Client: The target is 50S ribosomal protein L25 from Buchnera aphidicola, possibly just one domain of it: MIIIYGEERIHTGKSASRRLRKNNNQIPSIIYGPKKPILHISLDHNTVFHLQQNNNFNNCLLTIKIAHKSYVVSVHAVQRHCFKKKILHIDFLYQ
The starting binder is a nanobody: QVQLQESGGGLVQAGGSLRLSCTYSGQTSSIEAVGWFRQAPGKERETVATIMFDDGVTQYADAVKGRFTISRDNAKDTVYLEMNSLKPEDTAVYYCASVTRLSRYSDSYNWGQGTQVTVSS

This is the structural model for those sequences.
């Protein structure tokens, strides 16, 4: 069981995403899937980075908790920096 | 701390049903989720079903979808696993566990002692 705590994003543009990564050490991410609304979220970079080292993150179902709501998701895509140990963006699919 | 006790395991024929109970006590207001897990001999422990306490969202392993149901009775401080259409491959020790949030980066798990479920052909 993997629970990841995140926050819904108000500002989602390129400039807002850059500030999120730089100033708050967070990963801008999205949750999408058929017949469900796109949800724009942010996750703590260090938490996600640590989870990936356990080799379960990309291959299992995850629960993302935003305030008091829970979303069962899988990792669809991970965007990484070319040469830094940094996750830039994650796409999640609703399950 | 949270303390958990499983009950309801036993021997059942294939196609039969069992209901497992997980009674939790202690610092129960801090529980984020409860899950059922199982471990068959020679295999790694795997998630069977989970329930989130805030909104009741459930998650099931593919192998048990449609056959098993996780539920919570707040009045009895108990989480159930109803297991229907049991198969020999469901034979395992079943554990319940609670998850509490320790920090922004970590969760604490509290485990029960386990209950044996054996499904005969």
């Amino acid at each position: 069981m993997i629970i990841i705590y995140g926050e819904e994003r108000i500002h989602t543009g390129k400039s807002a995403s850059r500030r999120l990564r730089k100033n708050n050490n967070q990963i801008p991410s999205i949750i999408y899937g058929p017949k469900k609304p796109i949800l724009h979220i942010s996750l703590d970079h260090n938490t996600v980075f640590h989870l990936q080292q356990n080799n379960n993150f990309n291959n299992c179902l995850l629960t993302i908790k935003i305030a008091h709501k829970s979303y069962v998701v899988s990792v669809h895509a991970v965007q990484r920096h070319c040469f830094k140990k940094k996750i830039l963006h994650i796409d999640f699919l609703y399950q | 701390q949270v303390q958990l006790q499983e009950s309801g395991g036993g021997l059942v024929q294939a196609g039969g049903s069992l209901r497992l109970s997980c009674t939790y006590s202690g610092q129960t207001s801090s529980i984020e989720a409860v899950g059922w897990f199982r471990q068959a001999p020679g295999k790694e422990r795997e998630t069977v079903a989970t329930i989130m306490f805030d909104d009741g969202v459930t998650q099931y392993a593919d192998a048990v979808k449609g056959r098993f149901t996780i539920s919570r009775d707040n009045a009895k401080d108990t989480v159930y696993l109803e297991m229907n259409s049991l198969k020999p491959e469901d034979t395992a020790v079943y554990y319940c566990a609670s998850v509490t949030r320790l920090s922004r980066y970590s969760d604490s798990y509290n485990w029960g002692q386990g209950t044996q479920v054996t499904v005969s052909s």
Where do they meet?

Consultant: Numbering sequentially along each chain, the nanobody's CDR2 lies against target strand residues including T63, K65 and S70, and loop residue H68. CDR1 reaches the target's M1 and K65, while CDR3 meets its M1, Y5, D44 and T47. All structures and binding effects here are computational predictions rather than laboratory measurements.

Client: How do the nanobody mutations D54L, Q59V, R101W and Y105W together affect the favourability of binding?

Consultant: It is predicted to fall sharply. In the starting design, D54 forms a salt bridge with target K65, Q59 hydrogen-bonds to target T63, and R101 and Y105 rest against target Y5 and T47, respectively. The variant has no reliable pose. Losing polar partners or adding bulk could be responsible, but the mutations cannot be separated.

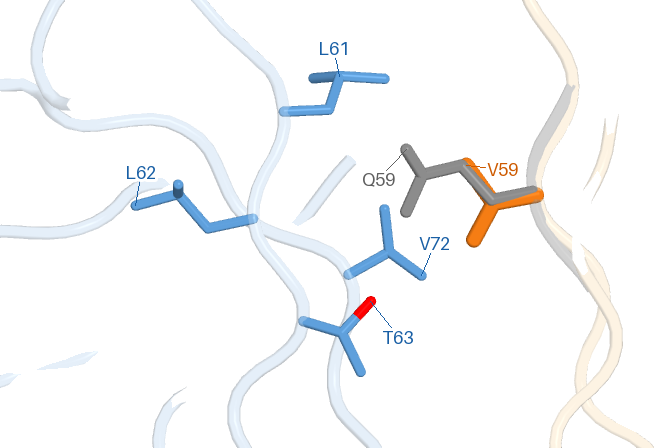
Q59V overlaid on the earlier pose near target L61, T63 and V72, with the old side chain gray, the new one orange and target residues blue. Only one of the repeated predictions is pictured each time, with dashes for its possible hydrogen bonds; the discussion ignores those that don't recur across predictions.

Client: What does D55W do to binding?

Consultant: It weakens predicted binding greatly. D55, in CDR2, lies against target K69 and hydrogen-bonds to both the backbone and side chain of target S70. Tryptophan cannot accept hydrogen bonds as a carboxylate does and is much larger, which may explain why no convincing pose emerges.

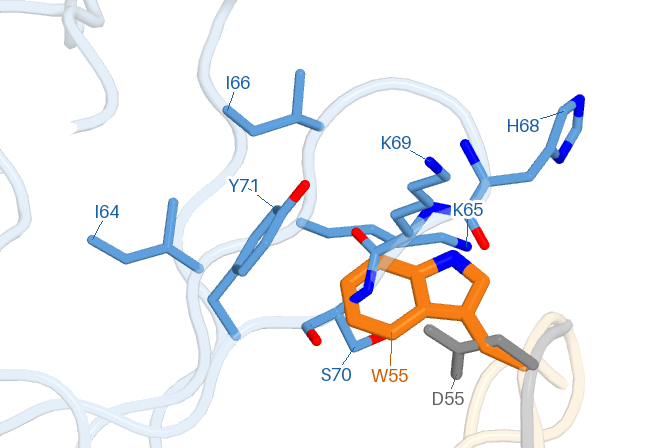
D55W overlaid on the earlier pose near target H68, K69 and S70.

Client: Is the variant with S103G and Y109E a stronger binder than the starting design, or a weaker one?

Consultant: A stronger one, by prediction, so it becomes the current lead. In CDR3, G103 only grazes target Y5, and E109 gives up the tyrosine's hydrogen bond to the target M1 backbone. Elsewhere, target Y5 loses its bond to binder D107 but gains bonds to binder E32 and the R104 backbone. Glycine may let the loop resettle, though neither mutation is tested alone.

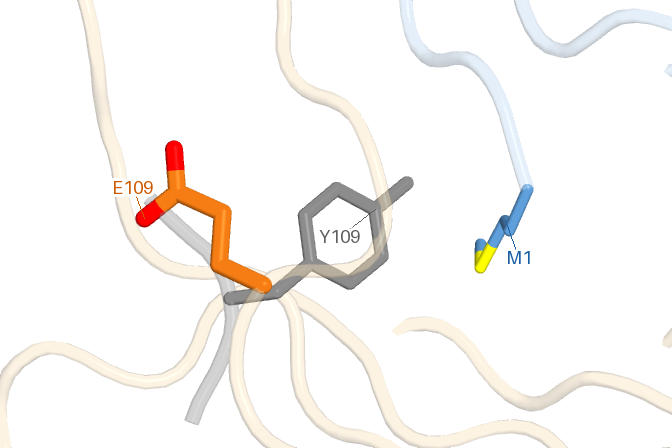
Y109E beside target M1.

Client: How does Y105A affect the favourability of binding?

Consultant: It is essentially unaffected in the prediction, and the current lead stays. The CDR3 tyrosine leans on target T47 and L51, whereas alanine merely brushes the surface. Binder V99 and S106 also lose contact with target I3. The ring seems dispensable here, though the contacts don't explain why these losses cost so little.

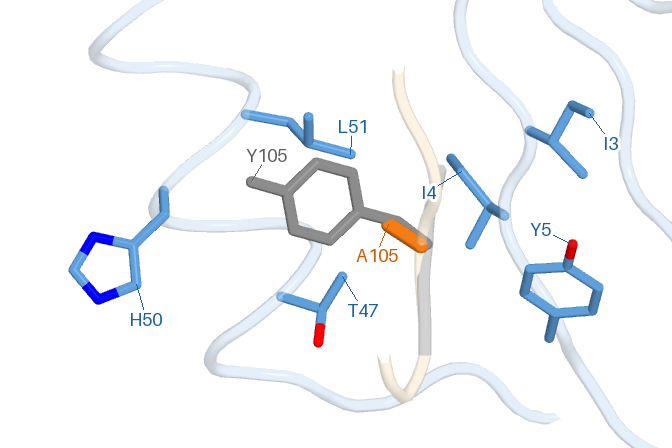
Y105A near target I3, Y5, T47 and L51.

Client: What do T50K, V57I, S106P and D107E do together?

Consultant: They weaken predicted binding severely, leaving no dependable pose. In the current lead, T50 touches target M1, V57 touches target S70, and D107 makes only glancing contact. S106 forms a backbone hydrogen bond with target I3 and also bonds to target Y5. Proline lacks both serine's amide hydrogen and its hydroxyl, and lysine puts charge beside a methionine. Either could hurt.

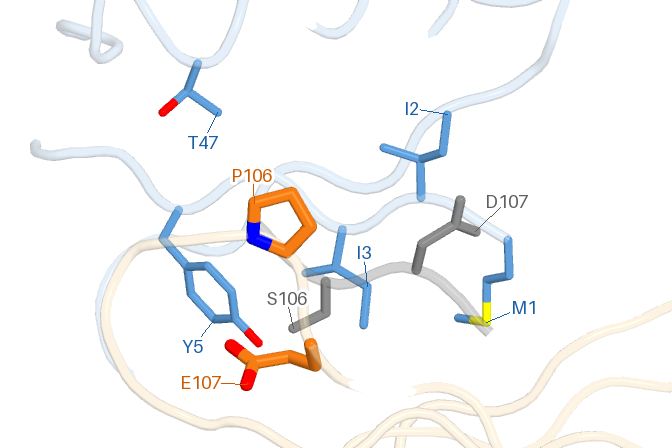
S106P and D107E overlaid on the earlier pose near target M1, I3 and Y5.

Client: With A33Y and T58I, is the binder stronger or weaker than the current lead?

Consultant: Much weaker, as modelled. A33 in CDR1 sits against target M1, while T58 in CDR2 only skims target V72. The variant's placement is uncertain. I suspect tyrosine is too large for alanine's space, but T58I may contribute.

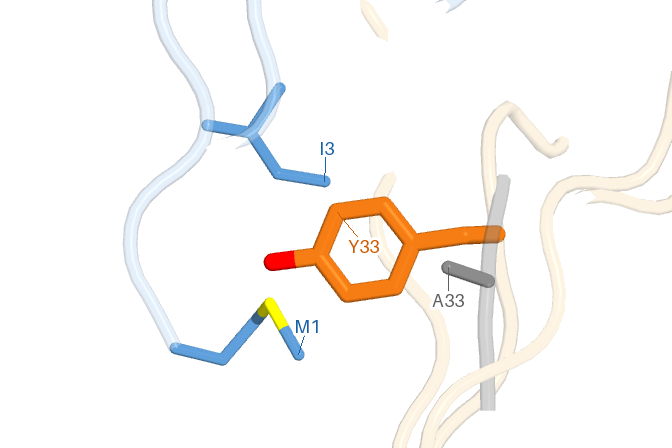
A33Y near target M1 and I3.

Client: What happens to the favourability of binding with T50V?

Consultant: The prediction is about unchanged, so the mutation is not kept. Valine has nearly threonine's shape and meets target M1 just as it does. That suggests the hydroxyl matters little at this CDR2 position.

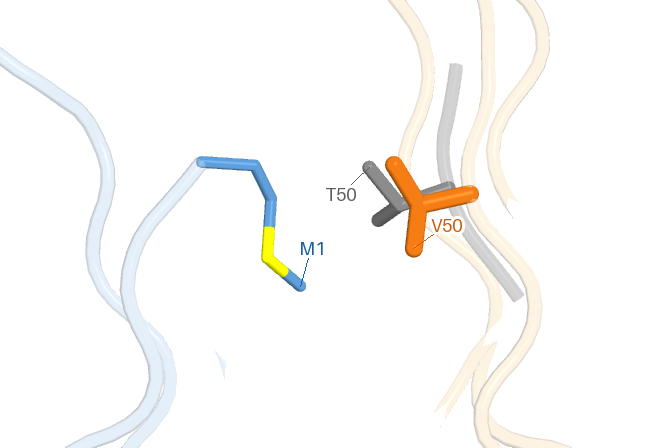
T50V beside target M1.

Client: What does D107W do to binding?

Consultant: Nothing notable; predicted binding holds steady and the current lead remains. The aspartate skims target M1 and I2, and tryptophan similarly skims target Y5 and L51. Binder R104 gains a salt bridge to target E7 and binder Y105 a hydrogen bond to target Q26, while binder E32 and R104 lose their bonds to target Y5. These exchanges may cancel out.

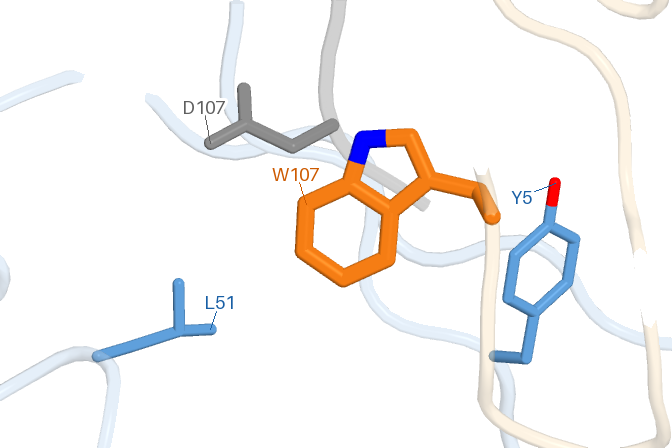
D107W near target Y5 and L51, with the old binder overlaid on the new pose.

Client: Does combining A33T and D54E give a stronger binder or a weaker one?

Consultant: A far weaker one is predicted, with no trustworthy pose. Threonine adds a branch where A33 meets target M1. Glutamate keeps the charge that D54 offers target K65 but extends it farther, possibly disturbing the hydrogen bond to target H68 too. Both changes look modest, and either might be at fault.

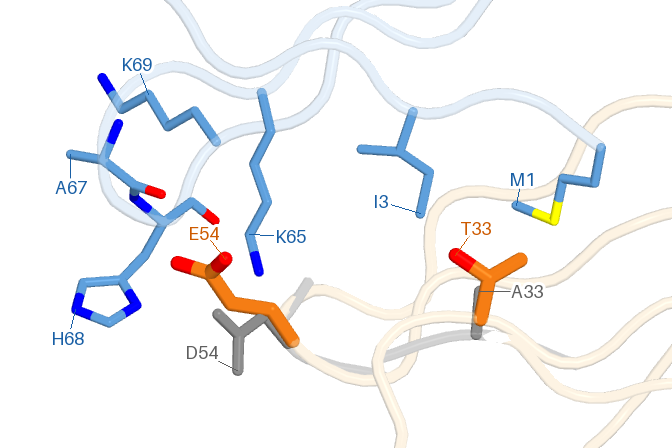
D54E and A33T overlaid on the earlier pose near target M1, K65 and H68.

Client: How is the favourability of binding affected by Q59R?

Consultant: It rises greatly in the prediction, making this the current lead. Yet arginine keeps only the contact with target L61, dropping glutamine's contact with target V72 and hydrogen bond to target T63. Elsewhere, binder R104 trades target Y5 and D44 for a salt bridge with target E7, and binder E32 leaves target Y5 and settles against target K65. That bridge also appears with D107W without benefit, so the contacts don't fully explain the gain.

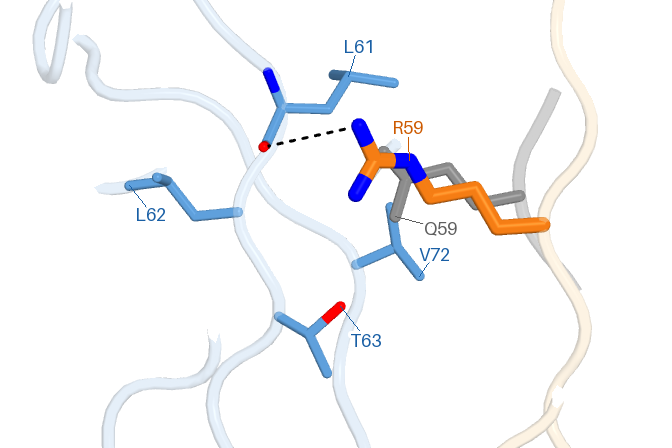
Q59R near target L61, T63 and V72.

Client: What do V57T and R104H do to binding?

Consultant: They weaken it markedly in the model, and no clear pose remains. Threonine makes the contact with target S70 more polar. Histidine is shorter than arginine and mostly uncharged, so it would probably lose the salt bridge to target E7. That is a plausible cause, though not an isolated one.

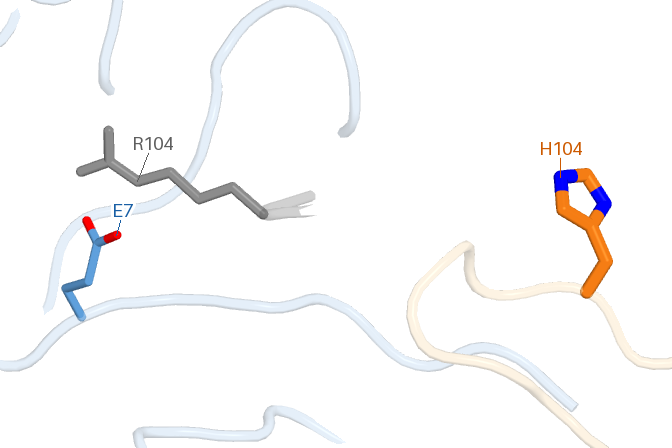
R104H overlaid on the earlier pose near target E7.

Client: Is the variant carrying T50G, D55L, V99S and R104M stronger or weaker than the current lead?

Consultant: Far weaker, by prediction, and its pose is unresolved. T50G and V99S strip away nonpolar surface facing target M1 and I3. D55L and R104M remove the groups that bond to target S70 and E7. With so much altered, no single mutation can take the blame.

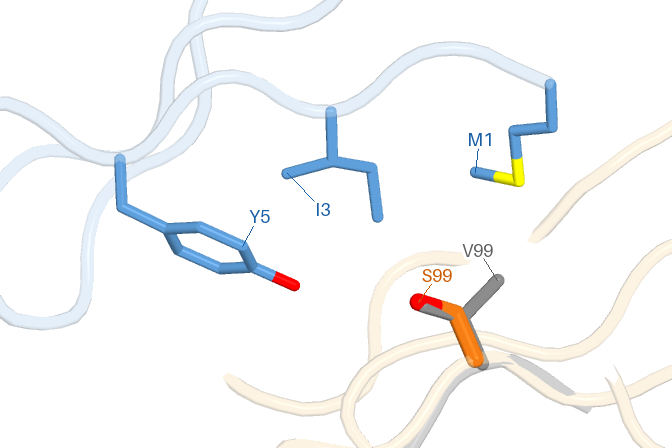
V99S overlaid on the earlier pose near target M1, I3 and Y5.

Client: How does D107N affect the favourability of binding?

Consultant: The computed value hardly moves, so the current lead stands. In that design D107 touches and hydrogen-bonds to target Y5, and asparagine does the same. The negative charge appears unnecessary.

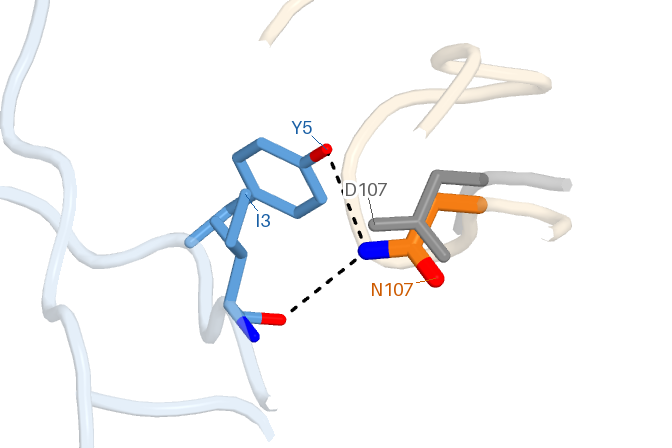
D107N near target I3 and Y5.

Client: What do S30G, I31L, R59Q and D107N do together?

Consultant: They strengthen predicted binding, and all carry forward into the current lead. Positions 30 and 31 in CDR1 have no lasting target contact before or after. Q59 regains target V72, N107 holds target Y5, and binder E32 recovers its hydrogen bond to that tyrosine. Since D107N alone is neutral and R59Q undoes an earlier gain, a reshaped CDR1 may be helping, but that is only an inference.

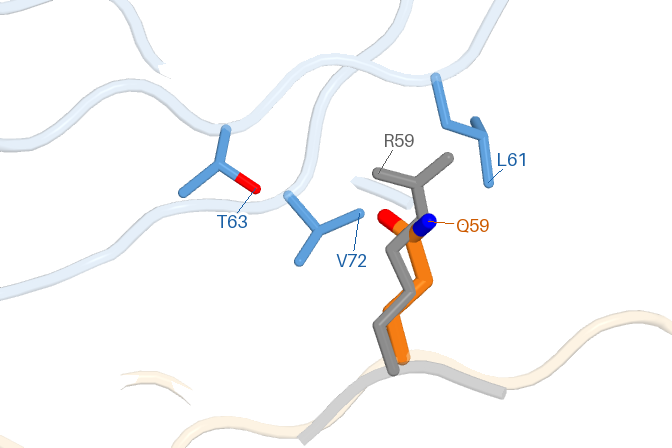
R59Q near target L61, T63 and V72.

Client: Does D55L alone make a stronger binder or a weaker one?

Consultant: A much weaker one, as predicted. Leucine loses the hydrogen bonds to target S70 and only brushes target H68 and K69. Its neighbours suffer too: binder M52 slips off target S70, and binder D54 fits less closely against target K65 and H68. Binder N107 gains a bond to the target I3 backbone, apparently too little to compensate. Leucine is fairly close to aspartate in size, so polarity seems to be what anchors this loop.

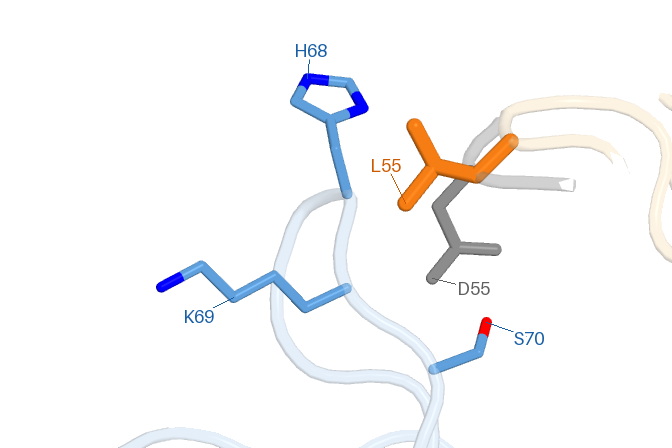
D55L near target H68, K69 and S70.

Client: How does favourability respond to T50A, V99I, R101K and R104S?

Consultant: It drops steeply in the prediction. A50, I99 and K101 keep their predecessors' contacts with target M1, I3 and Y5. S104, however, exchanges the salt bridge to target E7 for a hydrogen bond to target T47. Binder Y105 shifts away from target Q26 and D44, and framework residue F37 loses target M1. The lost bridge and looser fit around the methionine are both candidate causes.

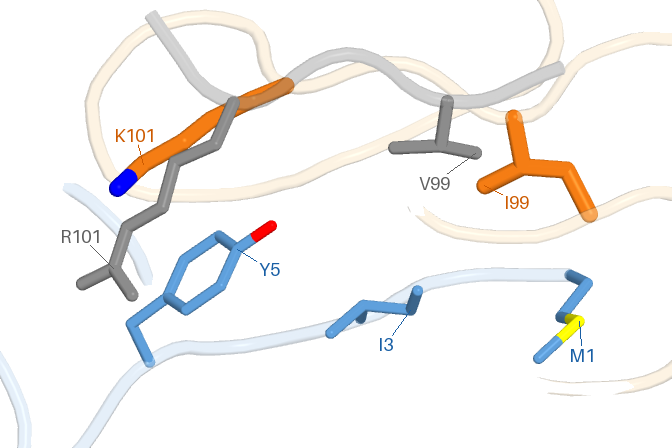
V99I and R101K near target M1, I3 and Y5.

Client: What does D54Q do to binding?

Consultant: Little; predicted binding holds steady, and the current lead is retained. Glutamine replaces the salt bridge to target K65 with a hydrogen bond and still bonds to target H68. So neither charge nor exact length seems essential, which casts more suspicion on A33T in the earlier pairing with D54E.

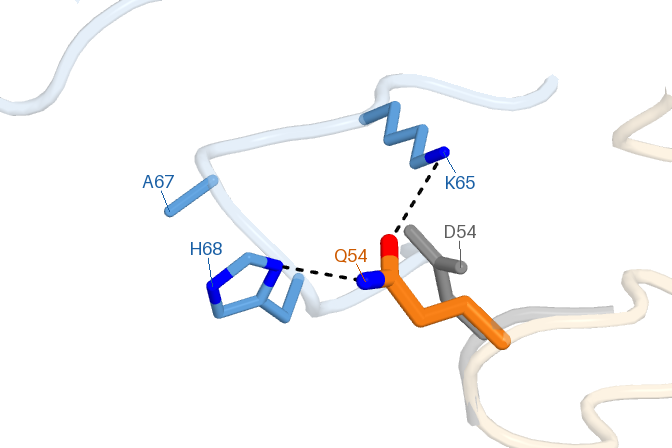
D54Q near target K65, A67 and H68.

Client: Is the D55Y and R101N variant stronger or weaker than the current lead?

Consultant: Far weaker in the model, with no settled pose. Asparagine removes a positive charge near target K65, which might help, but offers less surface to target Y5. Tyrosine displaces the carboxylate that holds target S70. The other results at binder position 55 make that the likelier problem.

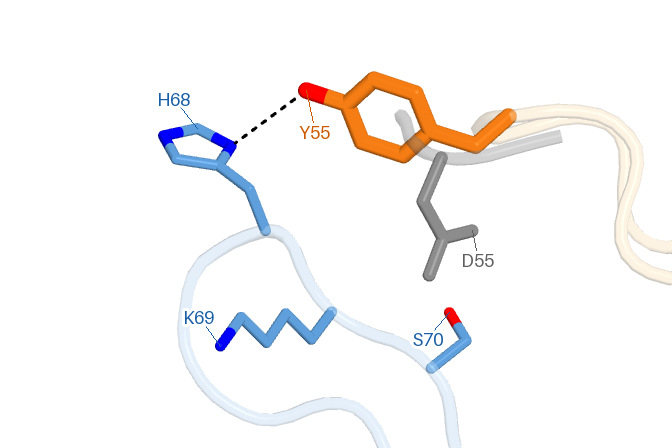
D55Y overlaid on the earlier pose near target H68, K69 and S70.

Client: How is the favourability of binding affected by A33F?

Consultant: It is predicted to fall a long way. Alanine's methyl group fits against target M1, whereas with phenylalanine no credible pose appears. This mutation stands alone, and together with the tyrosine and threonine variants it suggests there is little spare room, even for a nonpolar group.

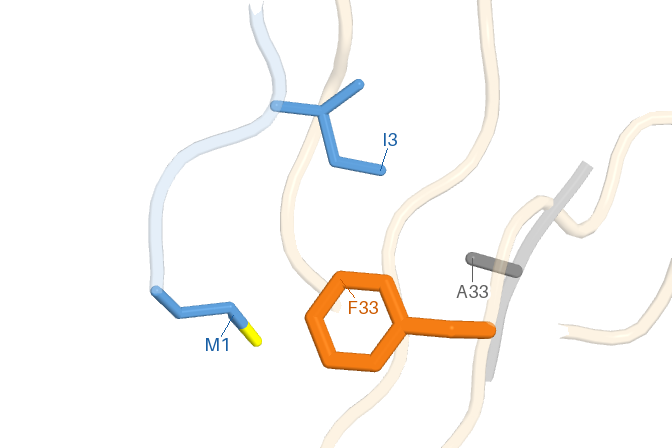
A33F near target M1 and I3.

Client: Which design is best overall?

Consultant: The one carrying S30G, I31L, S103G, D107N and Y109E, with position 59 back to glutamine. It is predicted to bind far better than the starting design, with a confidently modelled interface: QVQLQESGGGLVQAGGSLRLSCTYSGQTSGLEAVGWFRQAPGKERETVATIMFDDGVTQYADAVKGRFTISRDNAKDTVYLEMNSLKPEDTAVYYCASVTRLGRYSNSENWGQGTQVTVSS

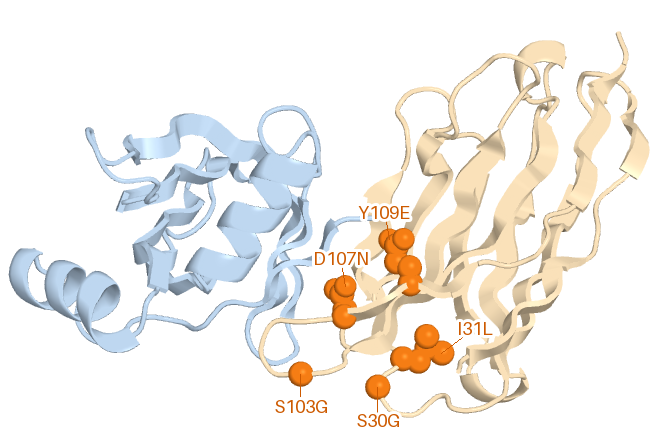
The final complex, with the target pale blue, the binder pale orange and side chains that differ from the start as orange spheres.

Client: So what does this target want from a binder?

Consultant: The predictions favour a compact polar anchor, D55, bonded to target S70, and a hydrogen-bonding residue at binder position 54, aspartate or glutamine, for target K65 and H68. They favour a snug, largely nonpolar cradle for target M1 and I3, built from binder A33, F37, threonine or valine at 50, M52 and V99.

Target Y5 takes hydrogen bonds from binder E32 and N107, and E32 also pairs with target K65. Binder R104 facing target E7 looks worth keeping, although it is only ever replaced alongside other mutations. Binder positions 105 and 107 appear tolerant, and 59 can be glutamine or arginine, depending on context.

Above all, the predictions argue against enlarging binder A33 or replacing binder D55 with a hydrophobic or aromatic side chain.